# Reshaping a helical minibinder against a Streptomyces anti-sigma factor antagonist

The target was an anti-sigma factor antagonist from a Streptomyces species, or possibly one domain of that protein.

Target sequence: MGCIEDLERGEQGVTDDVQRRVVHVGGEMDVDRAPMLRHALHTAITEPGGPAEIVVDLSDLSFCDSSGLSVLVNARPTAAEHGRRISLRNPQPQFRRLLEMSGADALFPITDS

The site spanned helices and loops. Target Leu69, Leu98 and Met101 formed a hydrophobic patch bordered by Ser66, Gln94, Arg97 and Ser102, while nearby loops presented Phe63, Val31 and the acidic Glu28, Asp30 and Asp32.

Starting binder, 81 residues: PVREAVETFRYIARNAEKSDPETREEIEDYLEFVDSFDRFLKRVARKIPEEEAKELYRLYLKLKKRYERLLEEVEEEERRR

A model of the two together, with the target as the first chain:
Amino acid sequence: MGCIEDLERGEQGVTDDVQRRVVHVGGEMDVDRAPMLRHALHTAITEPGGPAEIVVDLSDLSFCDSSGLSVLVNARPTAAEHGRRISLRNPQPQFRRLLEMSGADALFPITDS
Amino acid sequence: PVREAVETFRYIARNAEKSDPETREEIEDYLEFVDSFDRFLKRVARKIPEEEAKELYRLYLKLKKRYERLLEEVEEEERRR
């Protein structure tokens, strides 16, 4: 068993049965709220026995500034250290465009459910 | 920490410089996001070297002027219809 023991990443021939932890983000994410998002992500990332996939549900996020985006980007190395990965789900059209402008869309799998 | 946030800001700004939004809606969204950098920069300016803070502010202004010019171009095209 290697340092990445969960190979359920959608490889052909084996269906992923990846457990998911959903972190819901709503309202407006700004400098005052960014620490709460950081804490929620850290808790999900470090939870003993927690799932390998952490999904950030953006369906109710109406505004996010650079501090909120920075929290998402900066959580990635910590997640990797714990054998976990972060994906984004249901970004609203405005935020999807900001992810694309910032290059963050290249850093995360993004899904629409 | 401040250092990671500054590095993330530089990454975001570099990618934004390469972006090429085409619609009024895209340009306005990008400009709104770039305008939010003002709050970020005010927060970090006193926690980093003065010359670095000036550099980040110049980068912000460069992006802002770029998107303002793109918006002017789209508005000009709309007036010609």

Binder helix 1 lay against the site through Thr8, Ile12, Asn15 and Ala16, helix 2 through Asp29, Tyr30 and Phe33, and helix 3 through Tyr67. Each variant was made from, and compared with, the best design so far. All structures and effects came from computed predictions, not measurements.

## 1. p.Val2Ile

The predicted effect of p.Val2Ile was neutral for binding. Binder Val2, at the start of helix 1, had no persistent target contact, and isoleucine only grazed target Val31. An extra carbon at this edge probably buried too little surface to matter, and valine stayed.

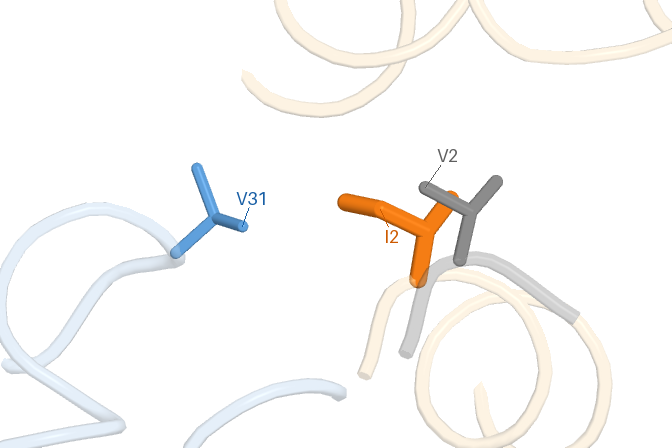
The p.Val2Ile change near target Val31, with the old binder laid onto the new pose, the old side chain gray, the new one orange and target residues blue. Only one of the repeated predictions is pictured each time, with dashes for its possible hydrogen bonds; a bond that most other predictions lack is treated as absent in the text.

## 2. p.Lys47Arg

The variant with p.Lys47Arg was predicted to bind more strongly than the best design so far. Lysine at this helix 2 position had no steady partner, whereas arginine formed a salt bridge with target Asp32, plausibly through its longer reach and broad guanidinium group. Binder Glu4 also gained a hydrogen bond to target Asn74, and binder Ser36 met target Phe63. The change was kept.

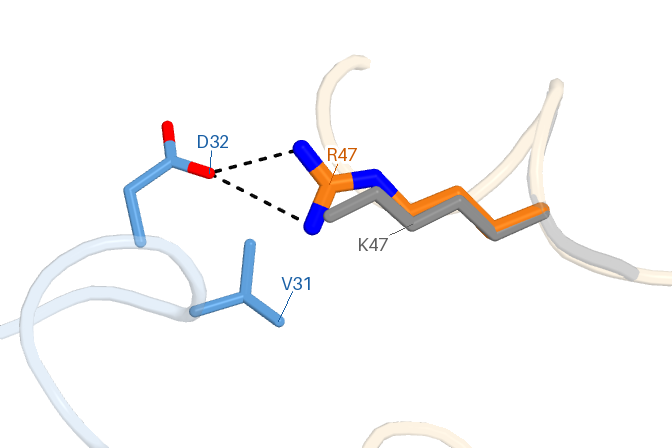
The p.Lys47Arg change beside target Val31 and Asp32.

## 3. p.Arg39Ala

Against the best design so far, p.Arg39Ala sharply lowered predicted affinity. Binder Arg39, in helix 2, had paired with target Glu28 while resting against target Phe63. Alanine offered neither charge nor reach, and the binder could no longer be placed reliably. Arginine stayed.

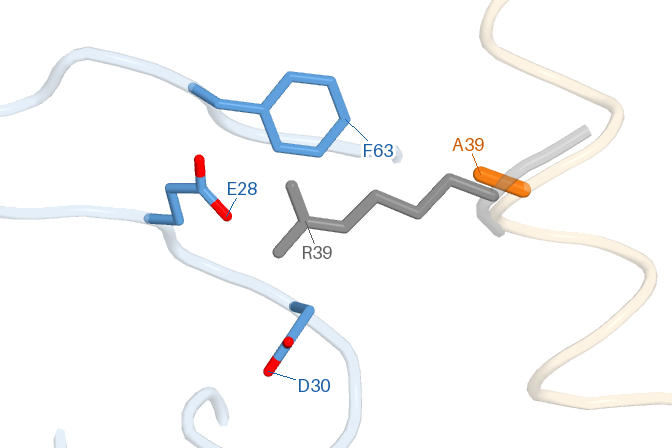
The p.Arg39Ala change with target Glu28, Asp30 and Phe63.

## 4. p.Arg39Gln

Introduced at the same position, p.Arg39Gln was a large setback for modelled binding. Glutamine only brushed target Phe63 and lost the bridge to target Glu28, while binder Glu32 lost its bridge to target Arg97. Together with the alanine result, this suggested a need for arginine's charge and length, beyond mere polarity. The change was dropped.

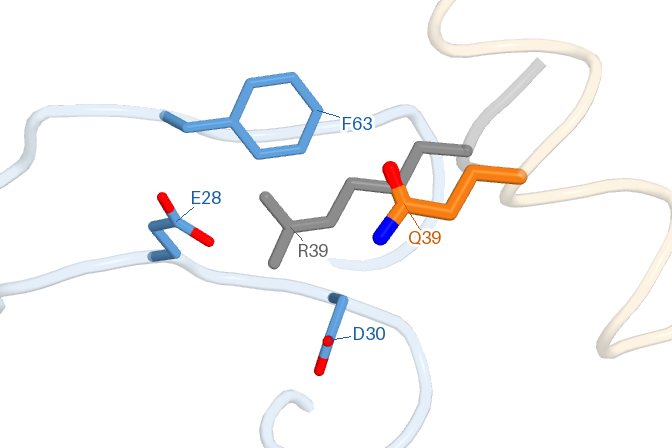
The p.Arg39Gln change with target Glu28, Asp30 and Phe63.

## 5. p.Val44Gln

The computed effect of p.Val44Gln was strongly unfavorable. Binder Val44, in helix 2, had made a hydrophobic contact with target Val31, and with glutamine no dependable complex emerged. A longer, polar side chain probably fitted poorly against that nonpolar spot. Valine was retained.

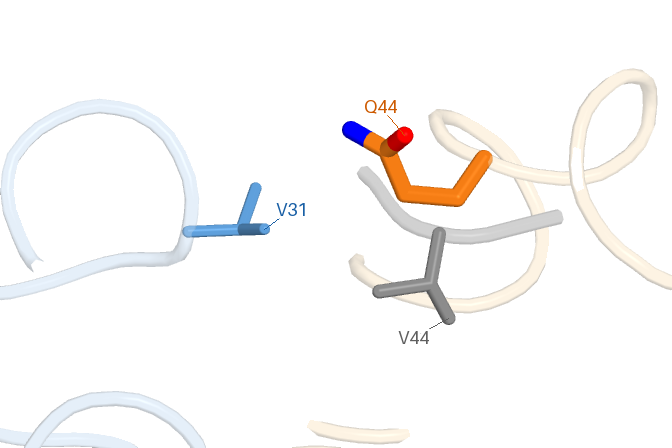
The p.Val44Gln change beside target Val31.

## 6. p.Phe33Val and p.Arg43Lys

With p.Phe33Val and p.Arg43Lys, both in helix 2, the binder was expected to bind more strongly than the best design so far. Binder Val33 kept phenylalanine's contacts with target Leu98 and Met101 and added target Arg97, so the patch apparently did not need an aromatic ring. Binder Lys43 preserved the salt bridges to target Asp30 and Asp32 and also lay against target Val31, although binder Glu32 lost its bridge to target Arg97. Both changes went forward, and neither could be credited alone.

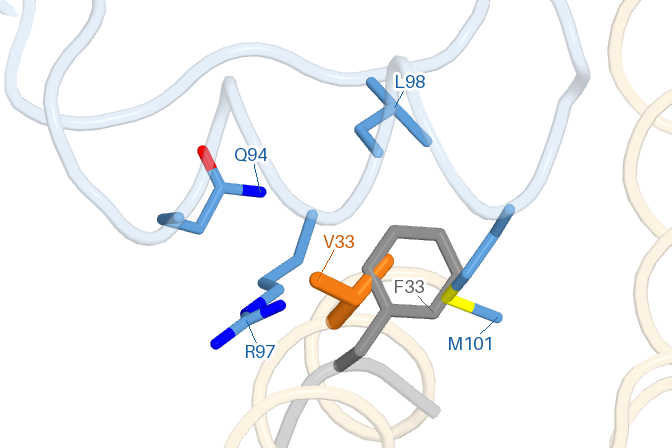
The p.Phe33Val change among target Gln94, Arg97, Leu98 and Met101.

## 7. p.Ser36Thr

Relative to that new baseline, p.Ser36Thr raised predicted affinity. Both serine and threonine touched target Phe63 from helix 2, so the contacts alone did not explain the gain. The added methyl group may have fitted the ring more snugly. Threonine was carried forward.

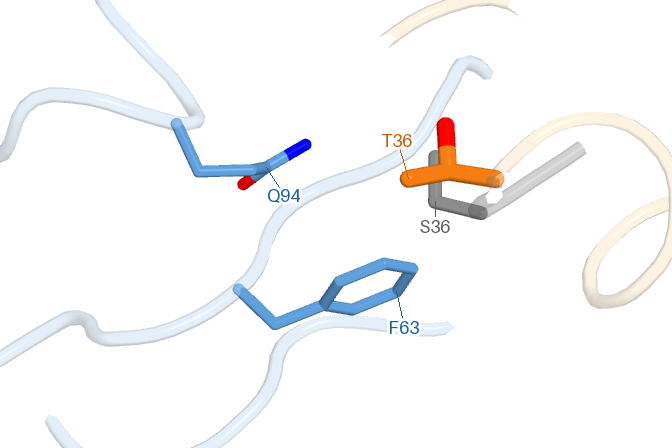
The p.Ser36Thr change near target Phe63 and Gln94.

## 8. p.Ala5Gln, p.Thr8His and p.Asp29Gln

Introduced together, p.Ala5Gln, p.Thr8His and p.Asp29Gln were a severe setback for predicted binding. In helix 1, binder Ala5 had touched target Ser67 and made a backbone hydrogen bond with target Ser66, while binder Thr8 lay against target Ser66, Leu69 and Ser70. In helix 2, binder Asp29 had paired with target Arg97.

The variant had no convincing bound arrangement and was discarded. Crowding beneath helix 1 or the lost charge could have been responsible, but the effects were not separated.

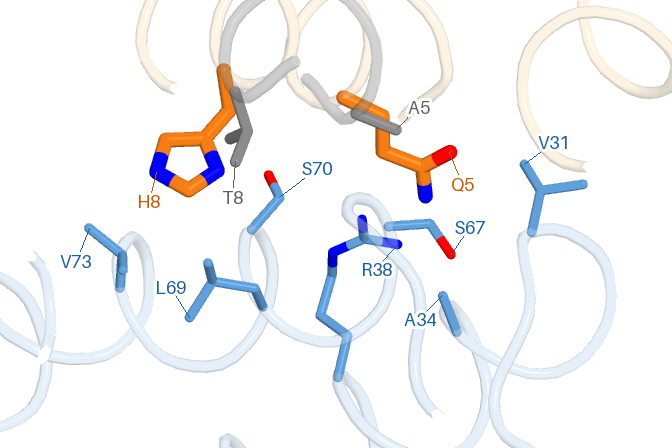
The p.Thr8His and p.Ala5Gln changes near target residues including Ser67, Leu69 and Ser70.

## 9. p.Ile12Ala and p.Asn15Arg

The combined effect of p.Ile12Ala and p.Asn15Arg was predicted to be neutral. Binder Ile12, in helix 1, had touched target Ser66, Leu69, Leu98 and Ser102, and alanine kept only Ser102. A turn along, binder Arg15 retained asparagine's hydrogen bond to the backbone of target Ser102, added one to that of Met101, and reached target Gly103. Gains and losses may have cancelled, and the pair was not adopted.

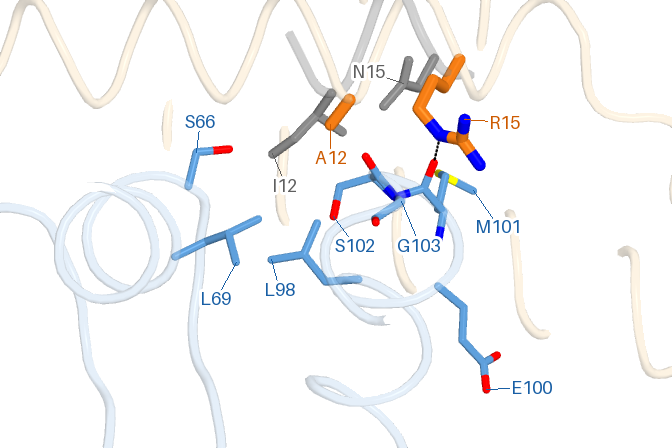
The p.Asn15Arg and p.Ile12Ala changes near target residues including Leu69, Leu98, Met101, Ser102 and Gly103.

## 10. p.Glu4Asp, p.Ala16Met and p.Glu75Leu

The variant combining p.Glu4Asp, p.Ala16Met and p.Glu75Leu was modelled as binding more strongly than the best design so far. In helix 1, binder position 4 traded a salt bridge with target Arg38 for a hydrogen bond to target Asn74. Binder Met16 met target Met101 as alanine had, presumably with more nonpolar surface. Binder position 75, in helix 3, had no lasting target contact before or after. All three were kept, though this variant could not apportion the gain.

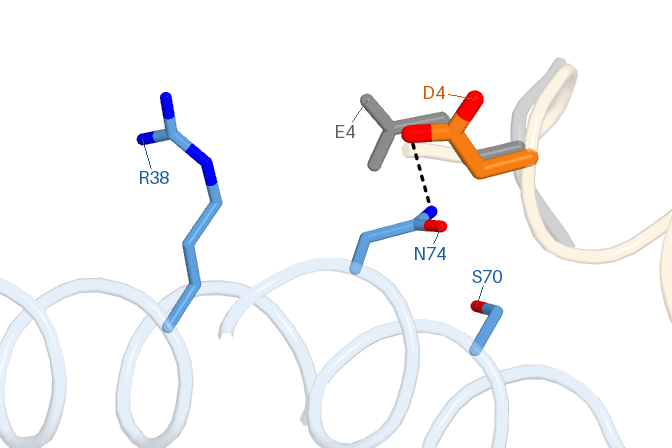
The p.Glu4Asp change with target Arg38, Ser70 and Asn74.

## 11. p.Ser19Leu

Compared with the best design so far, p.Ser19Leu greatly lowered computed affinity. Binder Ser19 sat in the loop after helix 1 without a regular target partner, yet leucine left the binder's placement uncertain. The contacts did not explain this; serine may have supported the turn between the two binding helices. It stayed.

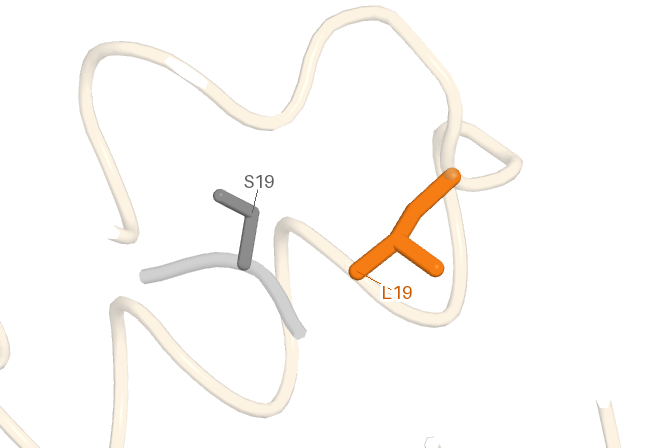
The p.Ser19Leu variant laid onto the earlier design's pose, with no target residue close enough to draw.

## 12. p.Ile12Ala

Introduced on its own, p.Ile12Ala was an improvement for predicted binding. In this background binder Ile12 had touched target Leu98, Met101 and Ser102, and alanine again kept only Ser102. Binder Ala5 lost its backbone hydrogen bond with target Ser66, but binder Thr36 gained contact with target Asp65 and a hydrogen bond to target Gln94.

Less bulk on helix 1 may have let helix 2 settle better. The neutral result in variant 9 could have reflected the accompanying arginine or the different background. Alanine was kept.

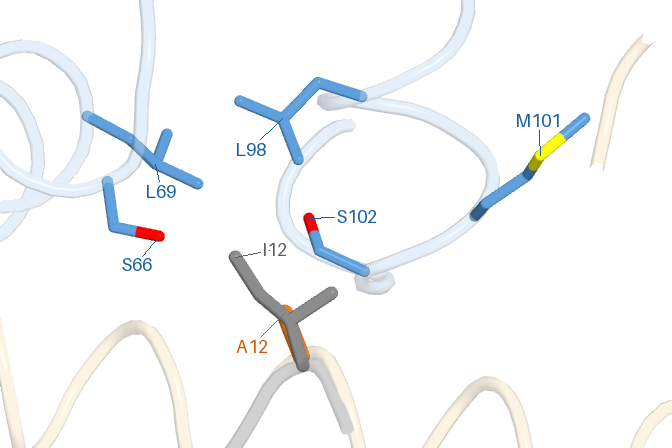
The p.Ile12Ala change among target Ser66, Leu69, Leu98, Met101 and Ser102.

## 13. p.Val33Ala

The modelled effect of p.Val33Ala was highly unfavorable for binding. Binder Val33 had touched target Arg97, Leu98 and Met101, whereas alanine reached only Met101. Both phenylalanine and valine had reached target Leu98, so alanine was probably too small to cover the patch. Valine remained.

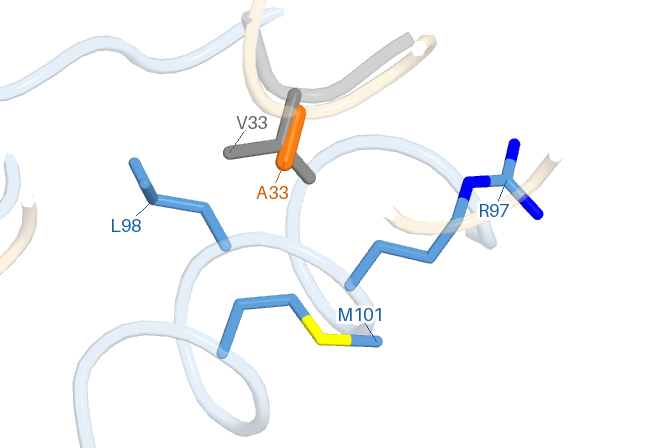
The p.Val33Ala change against target Arg97, Leu98 and Met101.

## 14. p.Ala13Val and p.Glu32Asp

With p.Ala13Val and p.Glu32Asp, the binder was predicted to hold the target more tightly than the best design so far. Binder position 13, in helix 1, made no consistent target contact either way. In helix 2, binder Asp32 kept the salt bridge to target Arg97 and now also packed against it, while binder Phe37 gained contact with target Leu98. The shorter acid, altered packing within the binder, or both may have helped. The pair went forward.

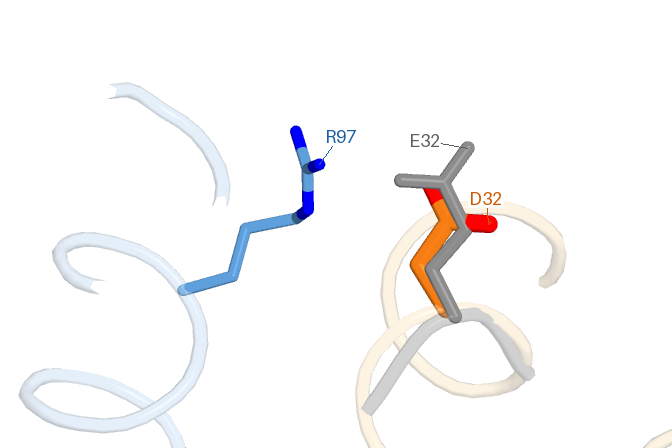
The p.Glu32Asp change beside target Arg97.

## 15. p.Val44Ala

Against the best design so far, p.Val44Ala left expected affinity about the same. Alanine barely reached target Val31, where valine had packed, but binder Phe40 picked up that contact and perhaps compensated. Binder position 44 thus seemed to tolerate shrinking better than it had a longer, polar side chain. Valine stayed.

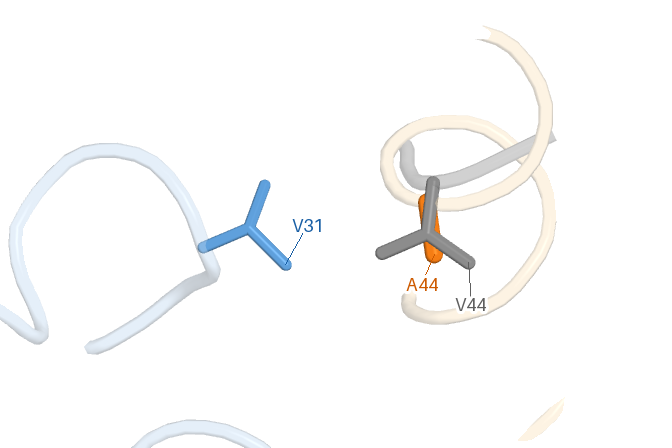
The p.Val44Ala change near target Val31.

## 16. p.Met16Ala

Introduced into this binder, p.Met16Ala was a setback for predicted binding. Alanine still touched target Met101, but binder Thr36 lost target Asp65 and Gln94, and the salt bridge to target Arg97 passed from binder Asp32 to Asp29. This reversal isolated one change from variant 10 and suggested that, in this background, methionine's bulk helped seat the wider interface. Methionine was retained.

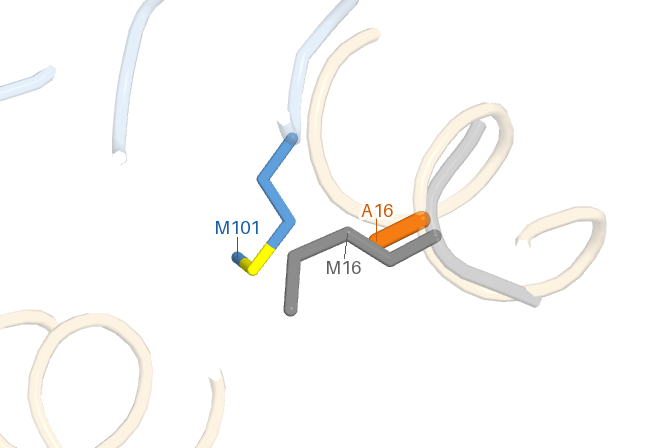
The p.Met16Ala change beside target Met101.

## The resulting design and the target's preferences

The best design overall was variant 14, predicted to bind far better than the start and with a confidently modelled interface. It carried p.Glu4Asp, p.Ile12Ala, p.Ala13Val, p.Ala16Met, p.Glu32Asp, p.Phe33Val, p.Ser36Thr, p.Arg43Lys, p.Lys47Arg and p.Glu75Leu.

Final sequence: PVRDAVETFRYAVRNMEKSDPETREEIEDYLDVVDTFDRFLKKVARRIPEEEAKELYRLYLKLKKRYERLLEEVLEEERRR

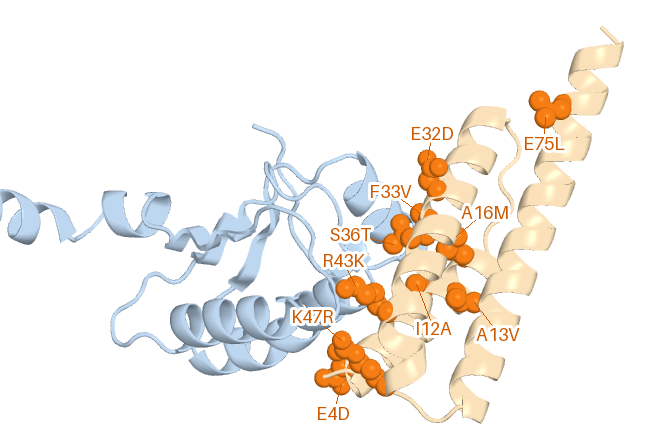
The whole final complex, with the target pale blue, the binder pale orange and side chains that differ from the start as orange spheres.

The predictions favored a binder whose helix 2 matched charges on both sides of a nonpolar center. Binder Arg39, Lys43 and Arg47 faced the target's acidic loop, while binder Asp29 and Asp32 met target Arg97. Between them, a medium hydrophobic residue at binder position 33 covered target Leu98 and Met101, and threonine at 36 suited target Phe63 and Gln94. On helix 1, the favored pattern was compact residues at 5, 8 and 12, Asn15 bonding to the target backbone, and a longer hydrophobic residue at 16.

They argued against replacing binder Arg39 with a shorter neutral residue, shrinking 33 or 16 to alanine, or placing glutamine at 44 or leucine at loop position 19. They also disfavored enlarging 5 and 8 while neutralizing 29, a combination tested only as a whole.